# Redesigning a minibinder against a response regulator receiver domain

The target was a response regulator receiver domain protein from Bacteroidales, possibly one domain of a longer chain: MIRLLLVEDDANLCYIIRGGLEDMIGGYEIMTADNGEAGLRIWKETHPDVIVADIEMPVMDGYEMVRRIRETDDVTPILFTSGRVSPKDVVKGYELGVNNYIKTLLSRKSG

The starting design was an 86-residue minibinder: MKIIEKVEREAKEKPSPQDDAYYYQLQLFRELGMSEEEMEKLFEIMGKRADRQFKKAKKNGKKPSAIEALFEIVAFLSELLEKEEQ

Predicted complex (target, then binder):
């Protein structure tokens, strides 16, 4: 069982990811947070196996969340998802310590 | 052999989840218009980070399968989210 922390404020994207990982593949237990501050709290409290996080989130964005995690944890794999990416954004994420990126049109503004 | 050429070859021959994940990452970098030099640097960072994380997890008694799960997640979600757009 892989414990995945999903930090994403788009409920539709959360539903799709949960359905894919928990229902189609299996072997994943998903915990959710809807902003970077909540993500930090759950990461600290539960020590997930893998983190999947959106970059653009209220309260605290993905970059700041990852920066704080990487101050003490360089082992937990982190995947960014984003609907808006640029070469500079991708390089910044890798330099901060993320493992991979997925570009998603589903993280566009809901509506 | 350049890392980019290896990524393309491995994705065609008998891809593992890691091979697929790297292939989807290559497609993203090309879509963004990154130079081959930039892409080679990022793939080097990705590979070294994943290898180091795998070795550290094993030495510390943590789940080395977390890195393998990461690659499975990247490959699956890349395919899933691509299909949802089409």

The binder met the target with three helices. Helix 4 lay along a largely hydrophobic surface that included target L4, I17, L21, I25, V50, P77 and L79. Helices 2 and 3 gathered around target V90 and Y94, with polar contacts reaching out to target D74, N99 and K103.

All structures here were computed, and every effect on binding is a prediction that no experiment has checked. Each step altered the best design so far, the incumbent, and was judged against it.

## Step 1: E to R at position 72

Changing E to R at position 72 left predicted binding about the same. On helix 4, the glutamate had rested against target I25 and hydrogen-bonded to target Y28. Arginine held neither contact, which suggested that they contributed little. The starting design remained the incumbent.

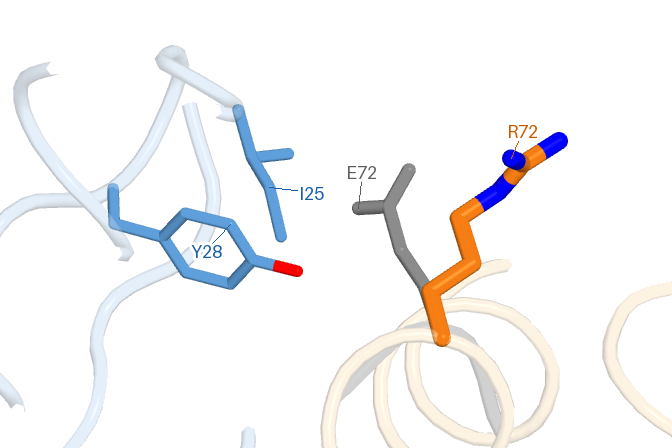
E to R at position 72 near target I25 and Y28, with the old side chain gray, the new one orange and target residues blue. Here and below, any dashes link polar atoms that lie close in one sampled model; some don't hold up in repeat predictions, and the text doesn't count them.

## Step 2: E to D at position 31

Replacing E with D at position 31, on helix 2, made no appreciable difference to the modelled interaction and was not kept. Aspartate has the same charge but is one carbon shorter, and the salt bridge to target K103 disappeared. Water competes well for surface charges, which may be why the bridge was dispensable.

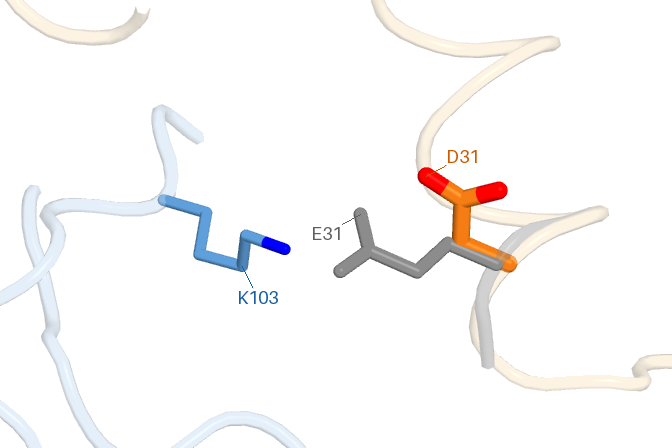
E to D at position 31, beside target K103.

## Step 3: I to K at position 67

The change from I to K at position 67 was predicted to impair binding and was rejected. The isoleucine, early in helix 4, had lain against target P77, whereas lysine found no stable partner. Binder A66 also lost its hold on target D49 and P77. A flexible, charged side chain was probably a poor cover for the nonpolar proline ring.

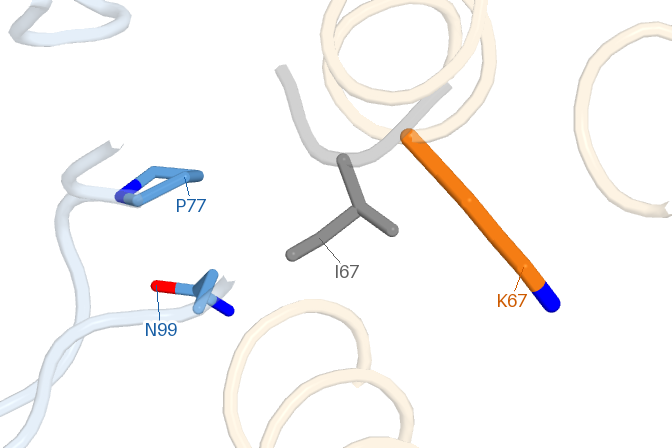
I to K at position 67, with target P77 and N99.

## Step 4: I to M at position 73

With I changed to M at position 73, predicted binding held level, and the incumbent stayed. Isoleucine had reached from helix 4 into a pocket formed by target L4, L21, Y28 and V50. Methionine kept L4 and L21 and exchanged the others for V52, so the pocket seemed to accept another hydrophobic shape.

On helix 3, binder R49 traded its hydrogen bonds to the backbone of target Y94 and V98 for a salt bridge with target D74, close to the like-charged target R70.

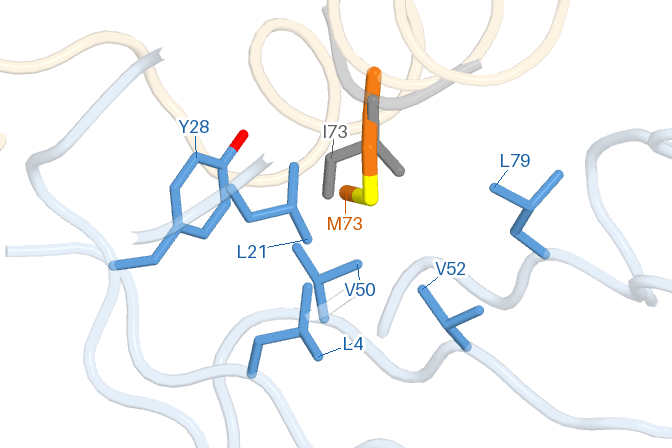
I to M at position 73, among target L4, L21, Y28, V50, V52 and L79.

## Step 5: A to V at position 50 and F to Y at position 76

Pairing A to V at position 50 with F to Y at position 76 gave neither a predicted gain nor a loss, and neither change was kept. Both alanine and valine, on helix 3, only grazed target N99. On helix 4, tyrosine preserved the aromatic ring's contacts with target G20 and I25 but lost M24, and its hydroxyl made no hydrogen bond to the target.

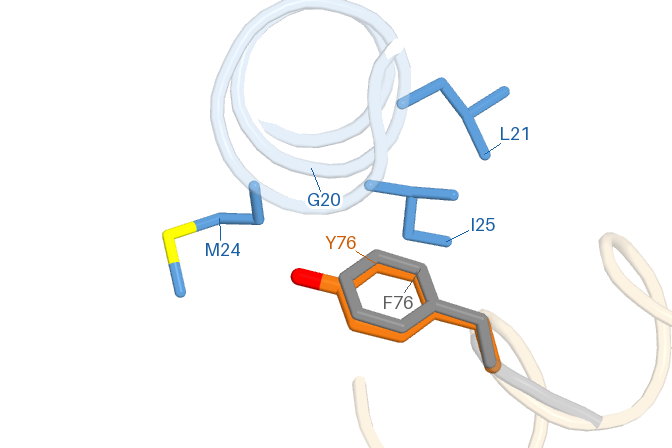
F to Y at position 76, against target G20, L21, M24 and I25.

## Step 6: F to A at position 43 and L to F at position 70

The modelled interaction was essentially unchanged by F to A at position 43 together with L to F at position 70. Position 43, on helix 3, had no lasting target contact in either form. On helix 4, leucine had touched target P77 and N99, and phenylalanine added V50, I78, L79 and N100. Binder K63, meanwhile, lost its salt bridge to target D49. The wider footprint brought no net benefit in this pairing, which was set aside.

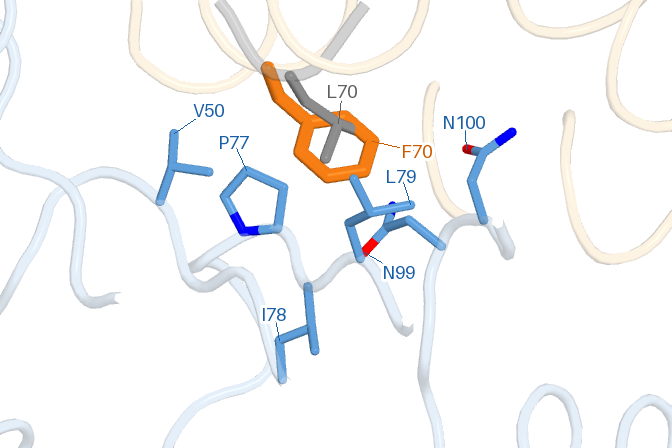
L to F at position 70, with target V50, P77, I78, L79, N99 and N100.

## Step 7: I to K at position 73

Swapping I for K at position 73 produced a predicted loss and was dropped. Lysine gave up the pocket of target L4, L21, Y28 and V50 and touched only I25. Burying a charge among such residues means stripping away its water with little in return, which probably explained why lysine failed where methionine had been tolerated.

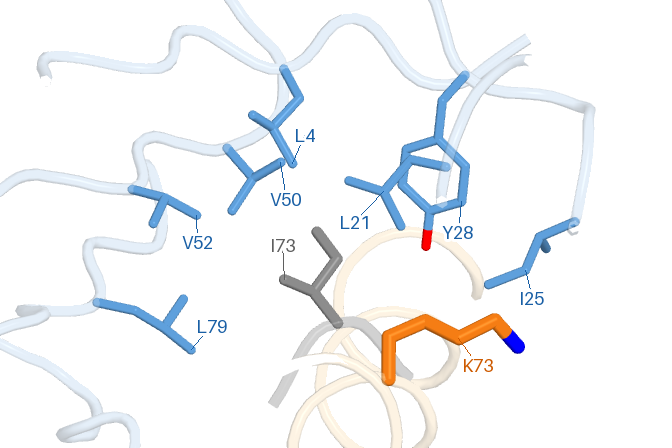
I to K at position 73, with target L4, L21, I25, Y28, V50, V52 and L79.

## Step 8: I to R at position 73

I to R at position 73 was predicted to diminish binding, so isoleucine stayed. Arginine touched target L21 and I25 but abandoned L4, Y28 and V50. Its long aliphatic stem evidently could not stand in for a fully nonpolar side chain.

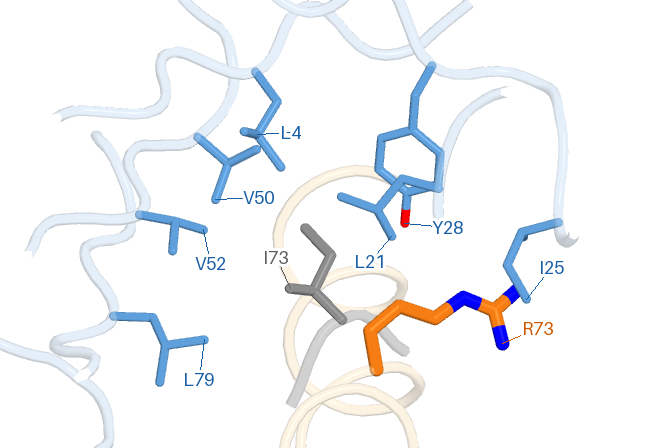
I to R at position 73, with target L4, L21, I25, Y28, V50, V52 and L79.

## Step 9: L to I at position 42

Changing L to I at position 42, on helix 3, had no clear effect on predicted binding and was not adopted. Both isomers leaned on target Y94, whose ring apparently accepted either branching pattern. Binder R49 again swung toward target D74. Having appeared in neutral and losing steps alike, that shift was a poor guide to the outcome.

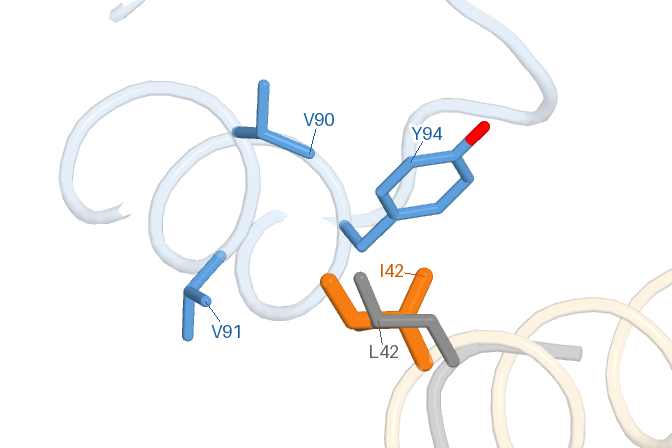
L to I at position 42, near target V90, V91 and Y94.

## Step 10: I to M at position 67

After I was changed to M at position 67, the modelled interaction was about as strong as before, and the incumbent stood. Methionine maintained the contact with target P77 that lysine had lost. The comparison suggested that nonpolar character mattered more here than exact shape.

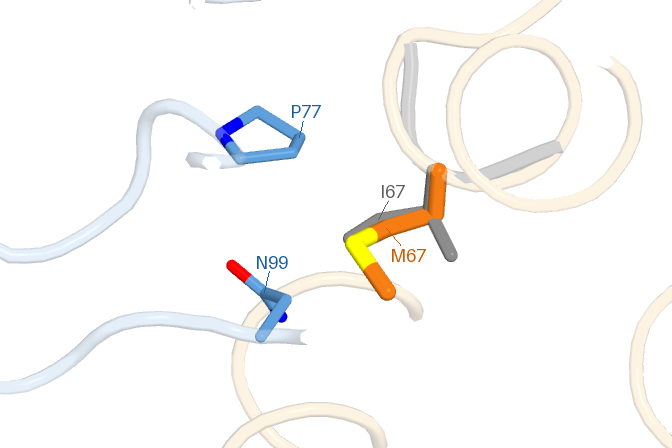
I to M at position 67, with target P77 and N99.

## Step 11: A to L at position 66 and L to M at position 77

The modelled interaction got weaker with A to L at position 66 and L to M at position 77, both on helix 4, and the pair was discarded. Alanine had fitted against target D49 and P77, while the larger leucine touched only D49. At binder position 77, methionine retained leucine's contacts with target I17 and I102. Crowding at 66 was plausible, but so was a poorer fit at 77, and neither change was tried alone.

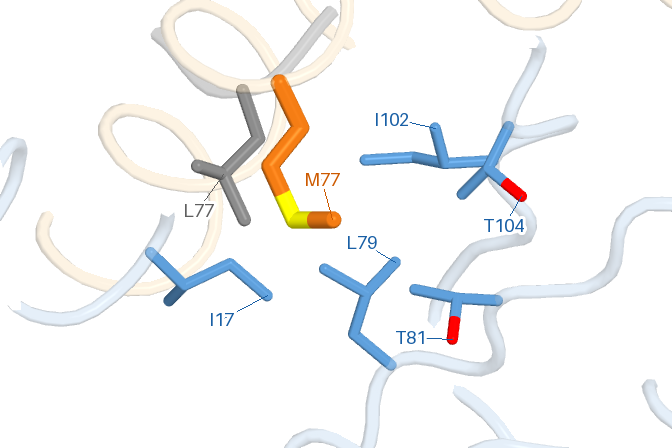
L to M at position 77, with target I17, L79, T81, I102 and T104.

## Step 12: L to N at position 70

L to N at position 70 was predicted to improve binding, and this design became the incumbent. Leucine had contacted target P77 and N99. Asparagine kept P77, exchanged N99 for L79 and hydrogen-bonded to target N100, while binder I73 also gained contact with L79.

The position lay where nonpolar and polar target residues met. A compact amide that could satisfy a polar partner probably suited that boundary better than leucine, or the bulkier phenylalanine of step 6.

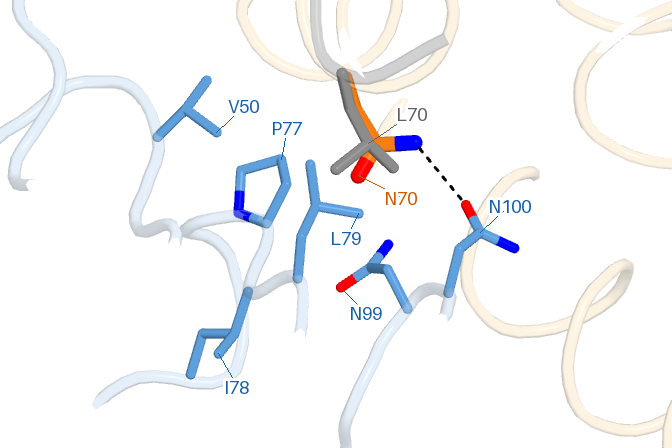
L to N at position 70, with target V50, P77, I78, L79, N99 and N100.

## Step 13: R to Q at position 52

Predicted binding hardly moved when R was changed to Q at position 52, on helix 3, and arginine was retained. The neutral glutamine lost the salt bridge to target D74 and formed nothing in its place. Binder K56 also paired with D74, which may have made the arginine redundant.

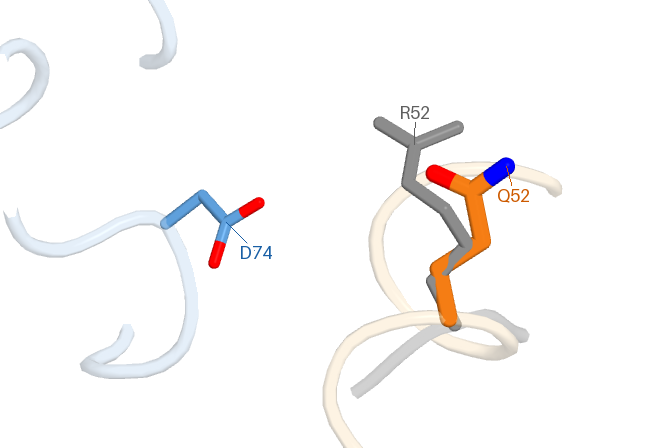
R to Q at position 52, beside target D74.

## Step 14: E to L at position 72

The change from E to L at position 72 was neutral for predicted binding and went no further. Like arginine earlier, leucine lost the contacts with target I25 and Y28. With acidic, basic and hydrophobic residues all faring similarly, the position appeared permissive.

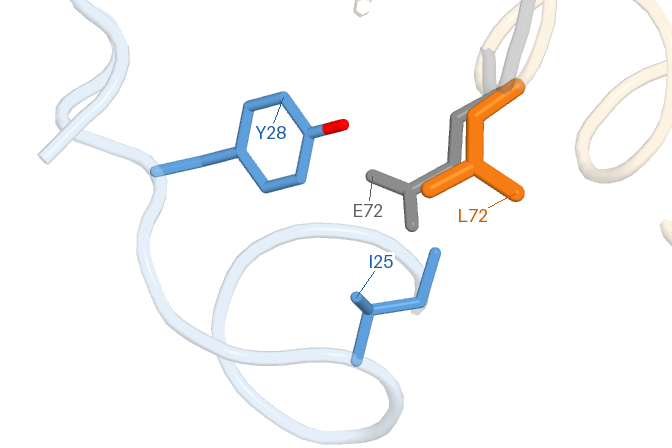
E to L at position 72, near target I25 and Y28.

## Step 15: Q to K at position 27 and E to L at position 84

Together, Q to K at position 27 and E to L at position 84 were predicted to boost binding, and both joined N70 in the incumbent. Position 27, on helix 2, made no persistent target contact before or after. Near the end of helix 4, leucine took over glutamate's contact with target I16, giving that hydrophobic residue a better-matched neighbor.

Elsewhere, binder K62 gained a salt bridge to target D73 and a hydrogen bond to target T76, and binder E85 bonded to target T104. Binder L80 and L81 drew away from target I16 and L13, respectively. The leucine offered the more direct explanation, but the credit could not be divided between the changes.

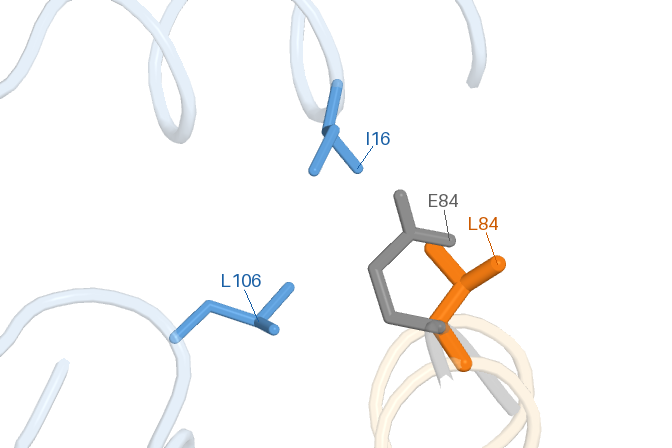
E to L at position 84, with target I16 and L106.

## Step 16: A to G at position 66 and I to L at position 67

Combining A to G at position 66 with I to L at position 67 left the modelled interaction much as it was, so the incumbent stayed. Without alanine's methyl group, glycine only brushed target D49, V50 and P77, while leucine kept the nonpolar contact with P77. Binder K62 lost its bonds to target D73 and T76 at no evident net cost.

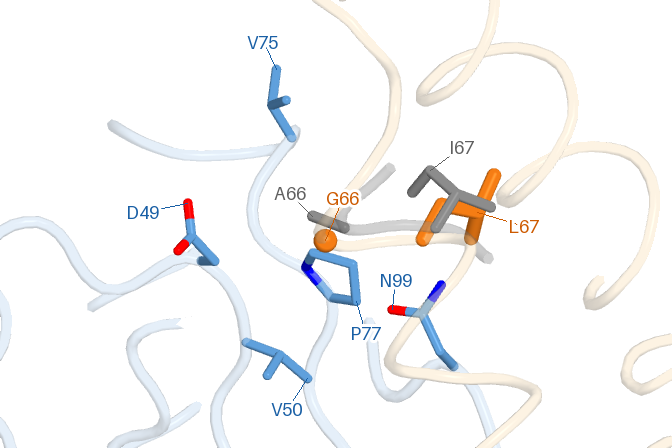
A to G at position 66 and I to L at position 67, with target D49, V50, V75, P77 and N99.

## Step 17: M to K at position 46

A predicted loss followed the change from M to K at position 46, on helix 3, and methionine was kept. Lysine still lay against target Y94 and even added hydrogen bonds to target N100 and the backbone of N99. Those neutral partners may not have repaid the cost of partly burying a charge. Binder R49 also lost its bond to the backbone of target V98, and binder K62 its bonds to target D73 and T76.

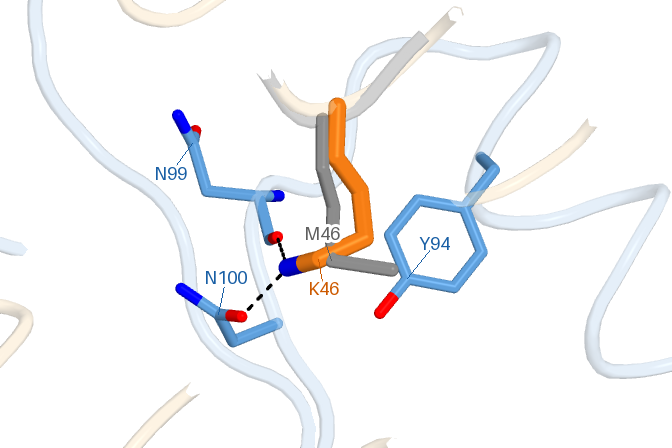
M to K at position 46, with target Y94, N99 and N100.

## Step 18: F to M at position 76 and L to N at position 81

F to M at position 76 with L to N at position 81 was predicted to impair binding, and neither was carried forward. Methionine kept the contacts with target G20 and I25 and exchanged M24 for L21. Farther along helix 4, leucine had loosely touched target L13, I16, I102, K103, T104 and L106. Asparagine instead rested on T104 and hydrogen-bonded to the backbone of K103 and L105. This step alone could not show which change was responsible.

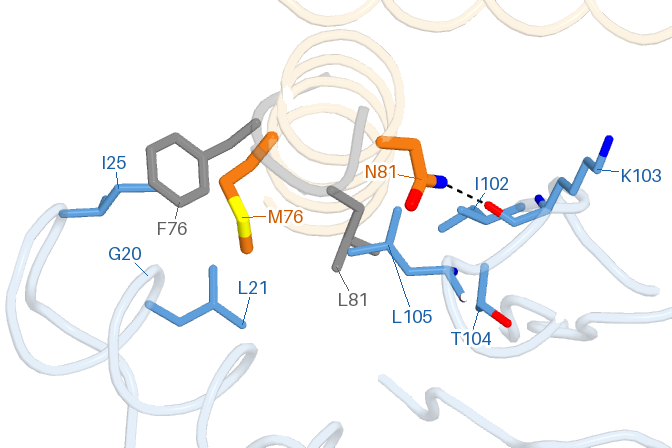
F to M at position 76 and L to N at position 81, with target G20, L21, I25, I102, K103, T104 and L105.

## Step 19: L to N at position 81

On its own, L to N at position 81 made the modelled interaction weaker and was rejected. Asparagine again bonded to the backbone of target K103 and L105 and lay against T104. This change was thus sufficient for a loss, although the effect of methionine at 76 remained unknown. Even a loosely fitting leucine probably shielded the nearby hydrophobic residues, whereas the amide's new bonds may only have replaced bonds to water.

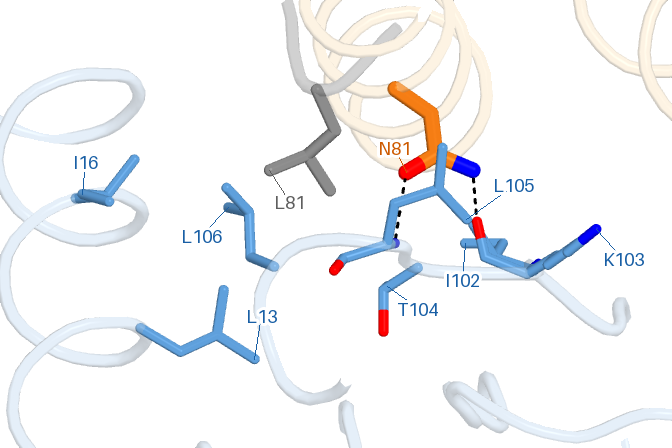
L to N at position 81, with target L13, I16, I102, K103, T104, L105 and L106.

## The final design

The best design came from step 15 and carried Q to K at position 27, L to N at position 70 and E to L at position 84: MKIIEKVEREAKEKPSPQDDAYYYQLKLFRELGMSEEEMEKLFEIMGKRADRQFKKAKKNGKKPSAIEANFEIVAFLSELLEKLEQ

It was predicted to bind far better than the starting design, and its interface was modelled with confidence.

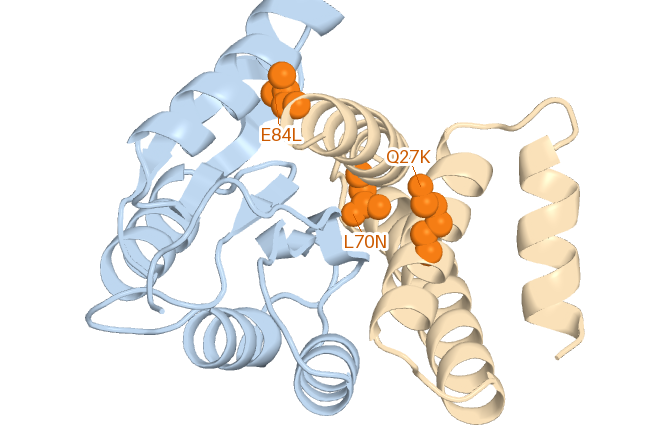
The final complex, with the target pale blue, the binder pale orange and the side chains that differ from the start as orange spheres.

## What this target wants from a binder

The predictions favored a mostly hydrophobic face on binder helix 4. That meant isoleucine or methionine at 73 for the pocket around target L4 and L21, a nonpolar residue at 67 over target P77, and leucine at 81. Binder F76 and L77 completed this face, and small residues were tolerated at 66. At 70, asparagine was preferred, within bonding reach of target N100. Leucine at 84, against target I16, was favored in company with lysine at 27.

On helices 2 and 3, the favored design surrounded target Y94 with nonpolar F29, L42 and M46 and a hydrogen bond from Q25, though Q25 and F29 were never varied. The target contacts made by binder E31, R52 and E72 each appeared expendable.

The predictions disfavored positive charge at binder positions 46, 67 and 73, asparagine at 81, and leucine at 66 combined with methionine at 77. New hydrogen bonds accompanied a predicted gain at 70 but predicted losses at 46 and 81, so a polar group seemed worthwhile only where it did not sacrifice useful hydrophobic cover.